# Editing a nanobody against an Rrf2 family regulator

Our target was a bacterial Rrf2 family transcriptional regulator: MKLITRNTDYAVRALCYIAEQKQEVISGDQLVKSLEMPRSFLRKILQTLNKEGFLNSSKGKGGGFALAVSAGEITLTDVMKIFQGPIRLSEHKFKKSDCPYISDCLLKKKIDEIEKEVIAKLKAITISSILKKGDKGK

We started from this nanobody, numbered sequentially along its chain: EVQLVESGGGLVQTGGSLRLSCTASGSISSFQVIGWYRQVPGTQYELVAGIYGRGYLRYEDSVKGRFTISRDNAKNTLYLQMNSLKPEDTGMYYCAGVLKGERDRSWGQGTQVTVSS

The predicted pose of the binder on its target:
């Protein structure tokens, strides 16, 4: 299992780039050029972020994308949920109903504890916390 | 340009409930993001609950399970149902949002919520 998928990684990179720019509205062409992603792939990422409300788009000359909320309000778990779904470390085969031995049930309990801690750490990561200069909003 | 007007604040005892309303002068569905923010004296504004895009809901951890955000597009109204109120929930509550295609956040004037022990 990958903790962060390709789509999640690229979405985080796009959000960080937008958050670091002095201008609030960044054109799609600038994003393609700066992020070195295929245009069609980046377009899908940006459309999803806009549809889910983390980017705002404007059309016409001078149009592009801007953050719809501050970089400090966007958590890594928000982006992960959008692009890869709920965060799970274990398979259903460790459920008590699927555990014929007591040791398997104890293993499930330990894994659930680890999962809870991982989710808490990911939730504490915001787009602003991973910017190069620690920009806490624009 | 777009006005947001809050109502429903007041004084309530610990454990009580309040329902805040926010009416928009334009269409509430025109907001890319809309939600409730609060300011406790001596602190910055914090997001309490928000509706993002097509319906992604975000709650501050301290209110999760106690507060419910909703909107009624036909009435152009955003709601915050606040249950099991604590003294720590005391503050000025603001309705705020960003319109689709715009950059700036529109703010209401705020409504005071006071929770007595």

The structures and effects you will see all came from a prediction model, and no binding was measured.

## 1. Position 54

We began in the binder's CDR2 loop, changing arginine 54 to glutamate. The arginine lay against Lys51 on a target helix, sharing a backbone hydrogen bond with it but also bringing positive charges together.

By the model, this candidate was more likely to bind, and it became the baseline, the design to beat. Glu54 kept the bond and the contact without the like-charge pairing. Relief from an awkward meeting of arginine and lysine probably helped.

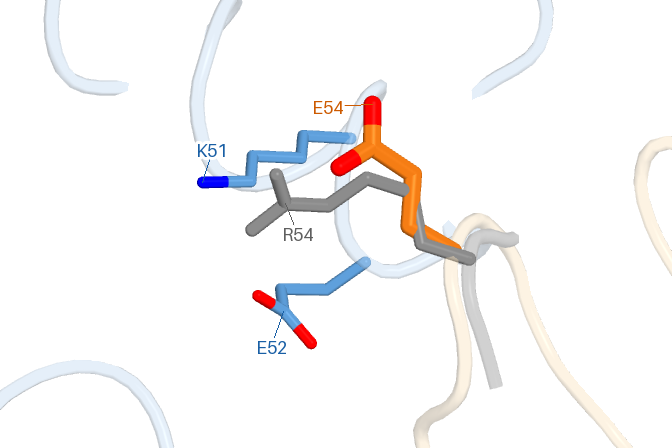
Arginine 54 to glutamate near Lys51 and Glu52, with the old side chain gray, the new one orange and target residues blue. Each close-up shows one of several predicted models, with close polar atoms joined by dashes; a bond that most other predictions lack is treated as absent in the text.

## 2. Positions 53, 56 and 101

Next came three edits together: glycine 53 to aspartate and tyrosine 56 to aspartate in CDR2, and glycine 101 to alanine in CDR3. The binder's Gly53 grazed target residues Lys51, Glu52 and Gly53. Its Tyr56 rested against the target's Phe54 and hydrogen-bonded to Asp78, while its Gly101 made a backbone hydrogen bond to Asn56.

The model judged this candidate far less likely to bind and could not place it with confidence. New acids near the target's Glu52 and Asp78 may have been repelled, or the loops may have needed their glycines. We could not separate these causes.

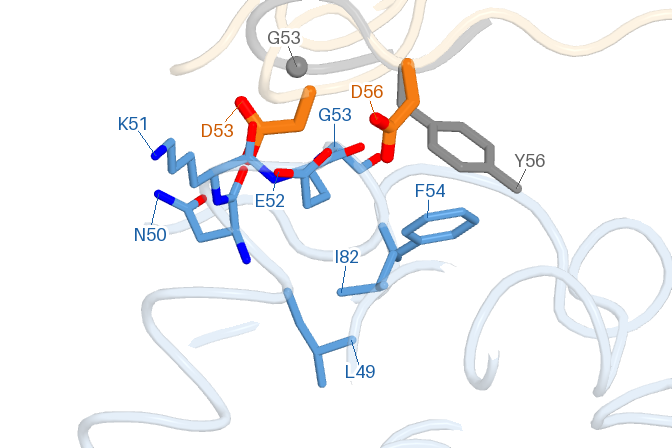
Tyrosine 56 to aspartate and glycine 53 to aspartate, overlaid on the baseline pose near target residues Lys51, Glu52, Gly53 and Phe54.

## 3. Position 100

In CDR3, we changed lysine 100 to proline. The lysine only brushed Asn56, on a strand of the target.

The predicted chance of binding fell sharply, and no reliable pose emerged. Why might such a marginal contact matter? The binder's neighboring Leu99, Gly101 and Glu102 all used their backbones to hydrogen-bond with Asn56. Proline restricts the backbone and lacks an amide hydrogen, so it may have distorted that stretch.

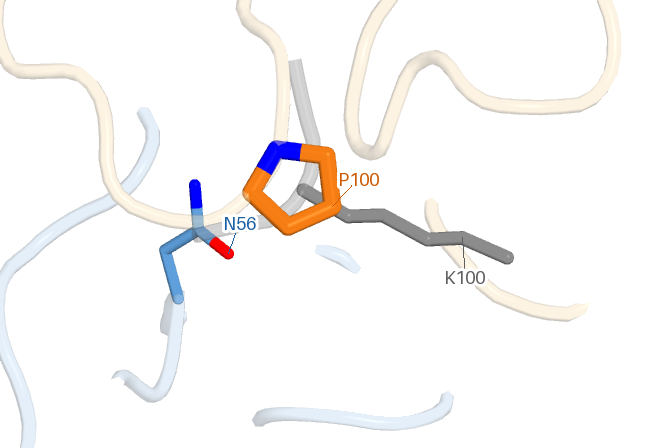
Lysine 100 to proline, overlaid on the baseline pose beside the target's Asn56.

## 4. Position 58

Back in CDR2, the edit was arginine 58 to proline. This arginine formed a salt bridge with the target's Asp78 and a hydrogen bond to the backbone of Glu73.

This candidate came out far less likely to bind, with no position on the target that the model trusted. Proline can supply neither the charge nor the hydrogen bond, which plausibly cost the binder an anchor.

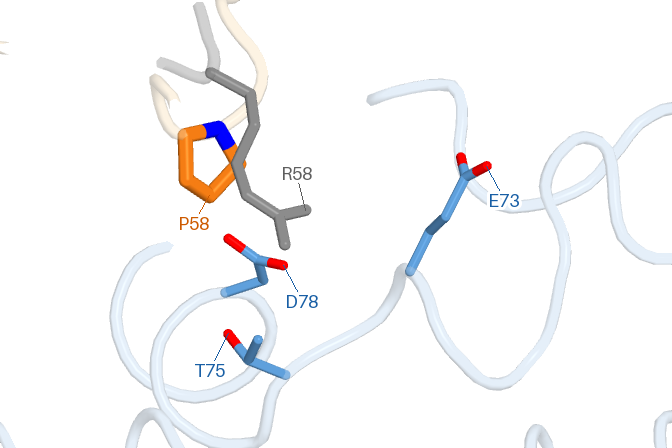
Arginine 58 to proline, overlaid on the baseline pose near the target's Glu73, Thr75 and Asp78.

## 5. Positions 52, 56 and 100

This candidate combined tyrosine 52 to isoleucine, tyrosine 56 to glutamate and lysine 100 to arginine. The binder's Tyr52 covered a patch formed by the target's Gly53, Phe54 and Val69. Tyr56 met the target's Phe54 and Asp78, and Lys100 skimmed its Asn56.

Binding became much less likely in the prediction, and the pose was uncertain. Two rings had left a largely nonpolar surface, and an acid had arrived near Asp78. Either could have hurt, but no single edit could be blamed.

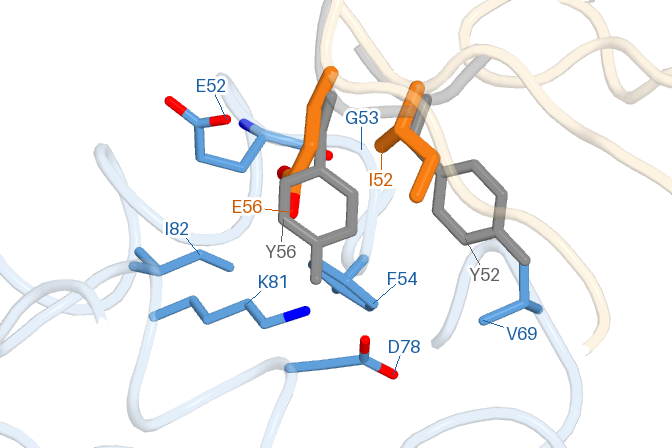
Tyrosine 52 to isoleucine and tyrosine 56 to glutamate, overlaid on the baseline pose around the target's Gly53, Phe54, Val69 and Asp78.

## 6. Positions 52, 56 and 103

Here we took tyrosine 52 to phenylalanine, tyrosine 56 to phenylalanine and arginine 103 to histidine. The tyrosines flanked the target's Phe54, with Tyr56 hydrogen-bonded to Asp78. Arg103, in CDR3, leaned against the target's Glu24 and Val25.

The model rated the combination more likely to bind, and all three edits entered the baseline. Phe52 kept the tyrosine's contacts, Phe56 shifted toward the target's Lys51 and Glu52, and His103 retained the contact with Glu24. The rings perhaps suited this surface without their hydroxyls, though the gain belonged to the edits as a group.

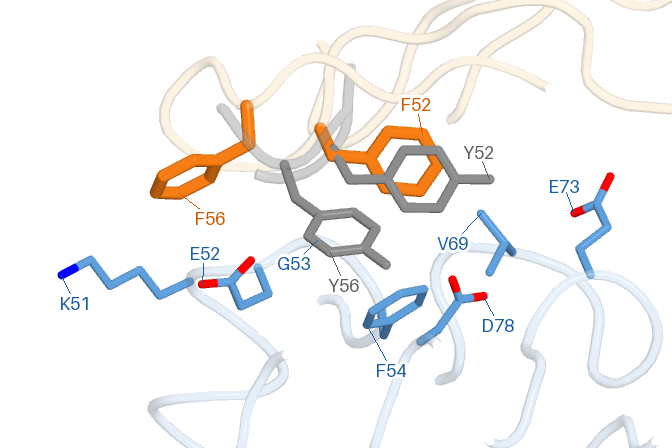
Tyrosine 52 to phenylalanine and tyrosine 56 to phenylalanine among the target's Lys51, Glu52, Phe54, Val69 and Asp78.

## 7. Position 33

Turning to CDR1, we changed valine 33 to histidine. The valine nestled against the target's loop residues Gly53 and Val69.

The candidate was far less likely to bind, by the model, which found no convincing way to seat it. Histidine is larger and more polar, and probably did not fit the small nonpolar space.

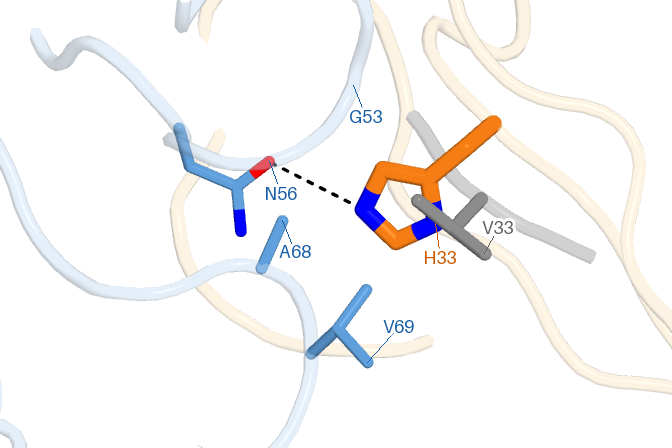
Valine 33 to histidine near the target's Gly53, Ala68 and Val69.

## 8. Position 54

We then changed glutamate 54 to arginine, restoring the original residue. In this baseline, the glutamate rested against the target's Lys51.

The model found the reversal less likely to bind, so glutamate stayed. Arg54 made a backbone hydrogen bond with Lys51, and the binder's Phe56 picked up contact with Asp78, but the like-charge pairing returned. As in the first candidate, arginine seemed a poor neighbor for this lysine.

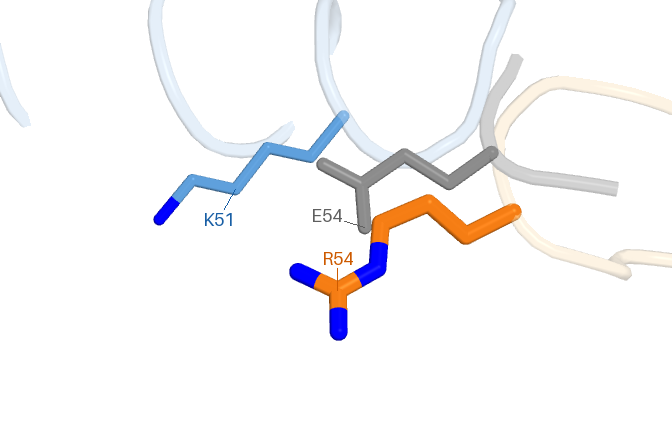
Glutamate 54 to arginine beside the target's Lys51.

## 9. Position 33

The next edit, valine 33 to isoleucine, added one carbon to the side chain touching the target's Gly53 and Val69.

That left the design much less likely to bind, according to the model. Ile33 still met Val69, but touched the target's Ala68 in place of Gly53. Since isoleucine is nonpolar too, this result and the histidine together suggested a tight limit on size.

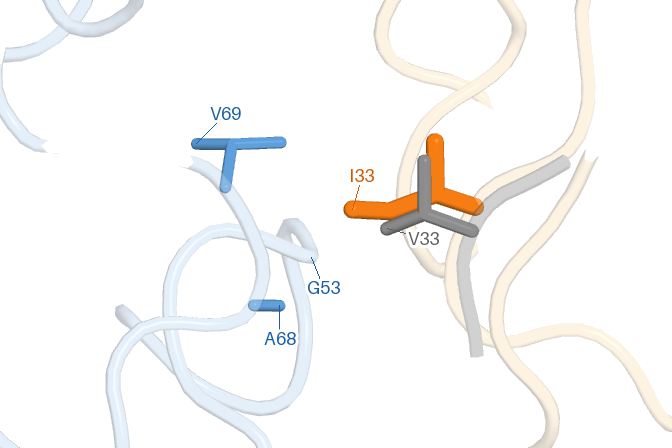
Valine 33 to isoleucine against the target's Gly53, Ala68 and Val69.

## 10. Position 58

Now we changed arginine 58 to lysine. In this baseline, the arginine touched the target's Phe54 and formed a salt bridge with Asp78.

Predicted binding became more likely, and we carried the lysine forward. Lys58 kept the salt bridge and hydrogen-bonded to the backbone of the target's Glu73. The binder's Phe56 gained contacts with Asp78 and Ile82, although Val33 lost touch with the target's Gly53. The slimmer side chain may have preserved the charge while letting the nearby ring settle.

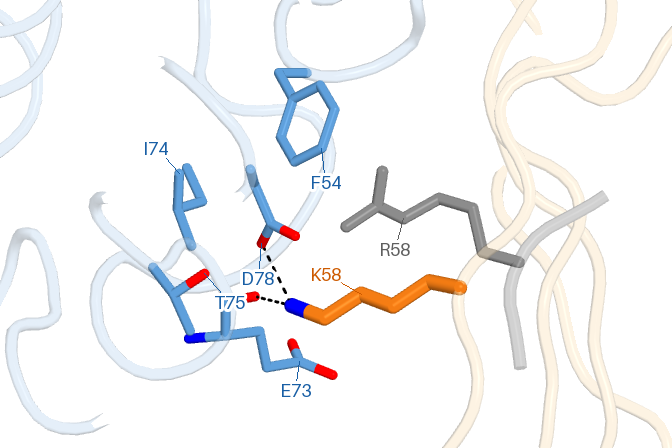
Arginine 58 to lysine near the target's Phe54, Glu73 and Asp78.

## 11. Position 57

Next door, we changed leucine 57 to alanine. The leucine had only a glancing contact with the target's Lys81.

By the model, this candidate was far less likely to bind. Ala57 made no consistent contact, the binder's Phe56 lost Asp78 and Lys81, and its Glu54 lost the backbone bond to Lys51. New contacts, from Val33 to the target's Gly53 and from His103 to Ala66, did not compensate. The leucine may have been holding CDR2 in shape.

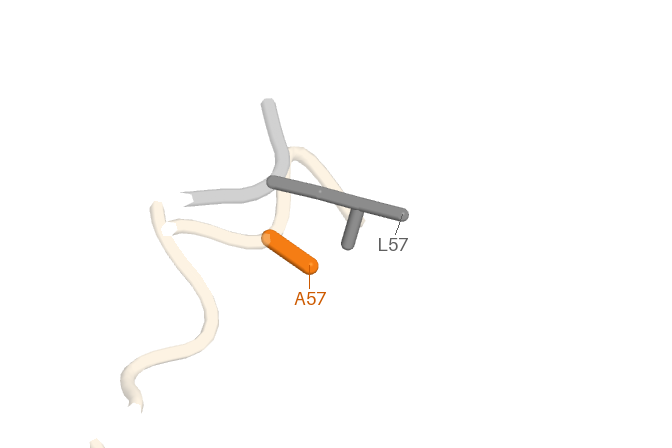
Leucine 57 to alanine, with no target residue near enough to draw.

## 12. Position 58

This edit was lysine 58 to tyrosine. The lysine linked the binder to the target's Asp78 and the backbone of Glu73.

The modelled likelihood of binding dropped steeply, leaving no dependable pose. Tyrosine can donate a hydrogen bond but, like proline, cannot form the salt bridge. Both results pointed to a need for positive charge here.

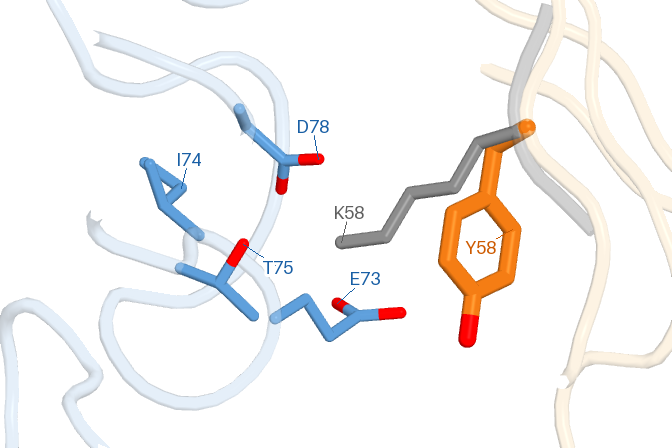
Lysine 58 to tyrosine, overlaid on the baseline pose near the target's Glu73, Thr75 and Asp78.

## 13. Position 54

We next changed glutamate 54 to lysine. The glutamate lay against the target's Lys51, with their backbones hydrogen-bonded.

The model found this candidate about as likely to bind as the baseline, and we kept glutamate. Lys54 preserved both interactions and brought back a like charge beside Lys51, but also formed a salt bridge with the target's Glu52. That bridge, which arginine had not made, may have offset the repulsion.

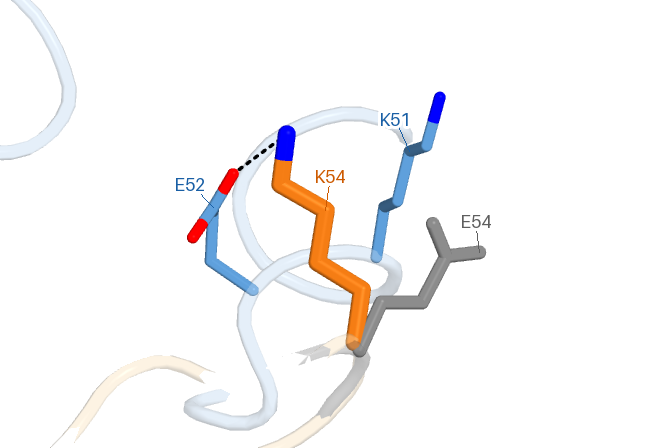
Glutamate 54 to lysine beside the target's Lys51 and Glu52.

## 14. Position 101

Returning to CDR3, we changed glycine 101 to leucine. The glycine's backbone was hydrogen-bonded to the target's Asn56.

The prediction made this candidate much less likely to bind. Leu101 lost that bond and merely grazed the target's Asn56, Ser57 and Ser58. Farther away, the binder's Gln32 lost a hydrogen bond to Asn50, and its Glu54 came away from Lys51. The loop probably needed glycine's small size or flexibility to lie against the strand.

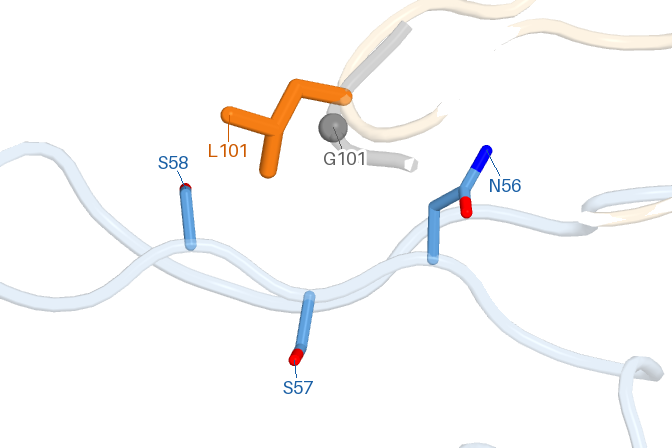
Glycine 101 to leucine alongside the target's Asn56, Ser57 and Ser58.

## 15. Position 98

Also in CDR3, we tried valine 98 to asparagine. The valine lightly touched the target's Asn56 and Ala68.

The predicted chance of binding was essentially unchanged, so valine remained. Asn98 made the same faint contacts, while the binder's His103 reached Ala66 and its Asp104 approached the like-charged Glu24. This side chain seemed to contribute little directly.

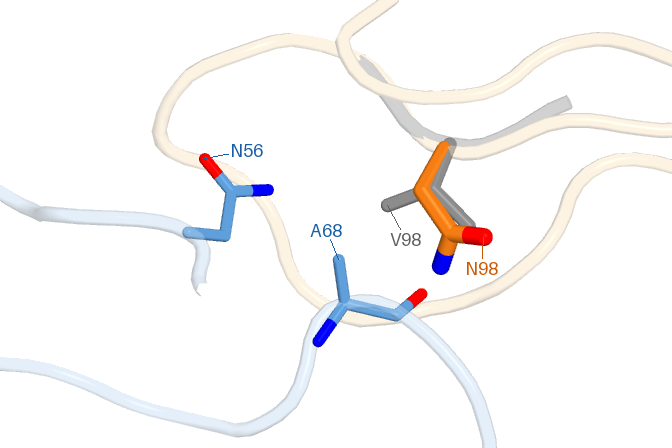
Valine 98 to asparagine near the target's Asn56 and Ala68.

## 16. Position 56

In CDR2, we changed phenylalanine 56 to leucine. The ring spanned the target's Phe54 and the helix residues Asp78, Lys81 and Ile82.

This candidate was less likely to bind, by the model, and the baseline stood. Leu56 reached only Phe54. Being nonpolar was apparently not enough without the ring's breadth.

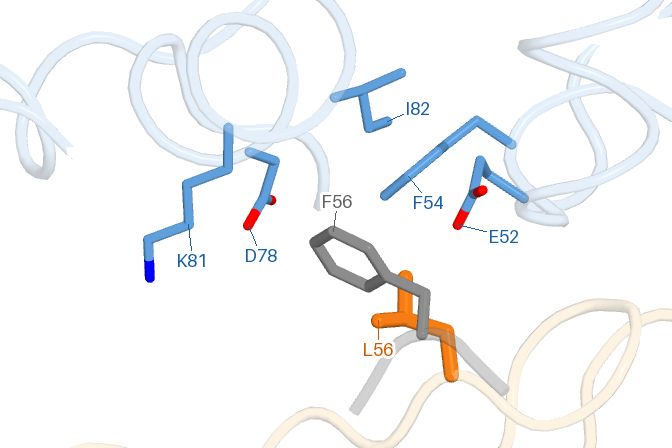
Phenylalanine 56 to leucine among the target's Phe54, Asp78, Lys81 and Ile82.

## What this target wanted

The best design was candidate 10: EVQLVESGGGLVQTGGSLRLSCTASGSISSFQVIGWYRQVPGTQYELVAGIFGEGFLKYEDSVKGRFTISRDNAKNTLYLQMNSLKPEDTGMYYCAGVLKGEHDRSWGQGTQVTVSS

It differed from the start at Phe52, Glu54, Phe56, Lys58 and His103. The model rated it far more likely to bind than the starting nanobody, with moderate confidence in the interface.

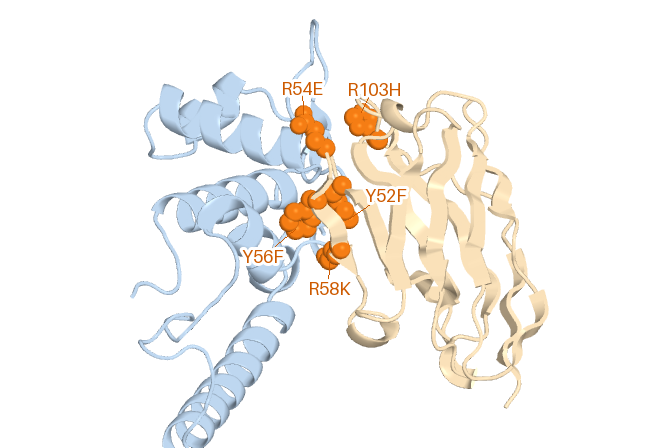
The final complex, with the target pale blue, the binder pale orange and the changed side chains as orange spheres.

So what did the predictions favor? In CDR2, they favored aromatic rings at binder positions 52 and 56, around the target's Phe54, and a positive charge at 58, preferably lysine, facing Asp78. Glutamate or lysine at 54 suited the target's Lys51 and Glu52 better than arginine did. They also favored a compact valine at 33 against Val69, leucine at 57, and glycine at 101, where the CDR3 backbone met the target's Asn56.

The binder's Gln32 hydrogen-bonded to Asn50 and Leu55, and its Asp61 and Arg105 formed salt bridges with Lys123 and Glu73, but none of these was tested by an edit.

The predictions argued against extra bulk at 33 or 101, trimming 56 or 57, proline at 100, and losing the charge at 58. Acids at 56 looked unpromising too, although we saw them only alongside other edits.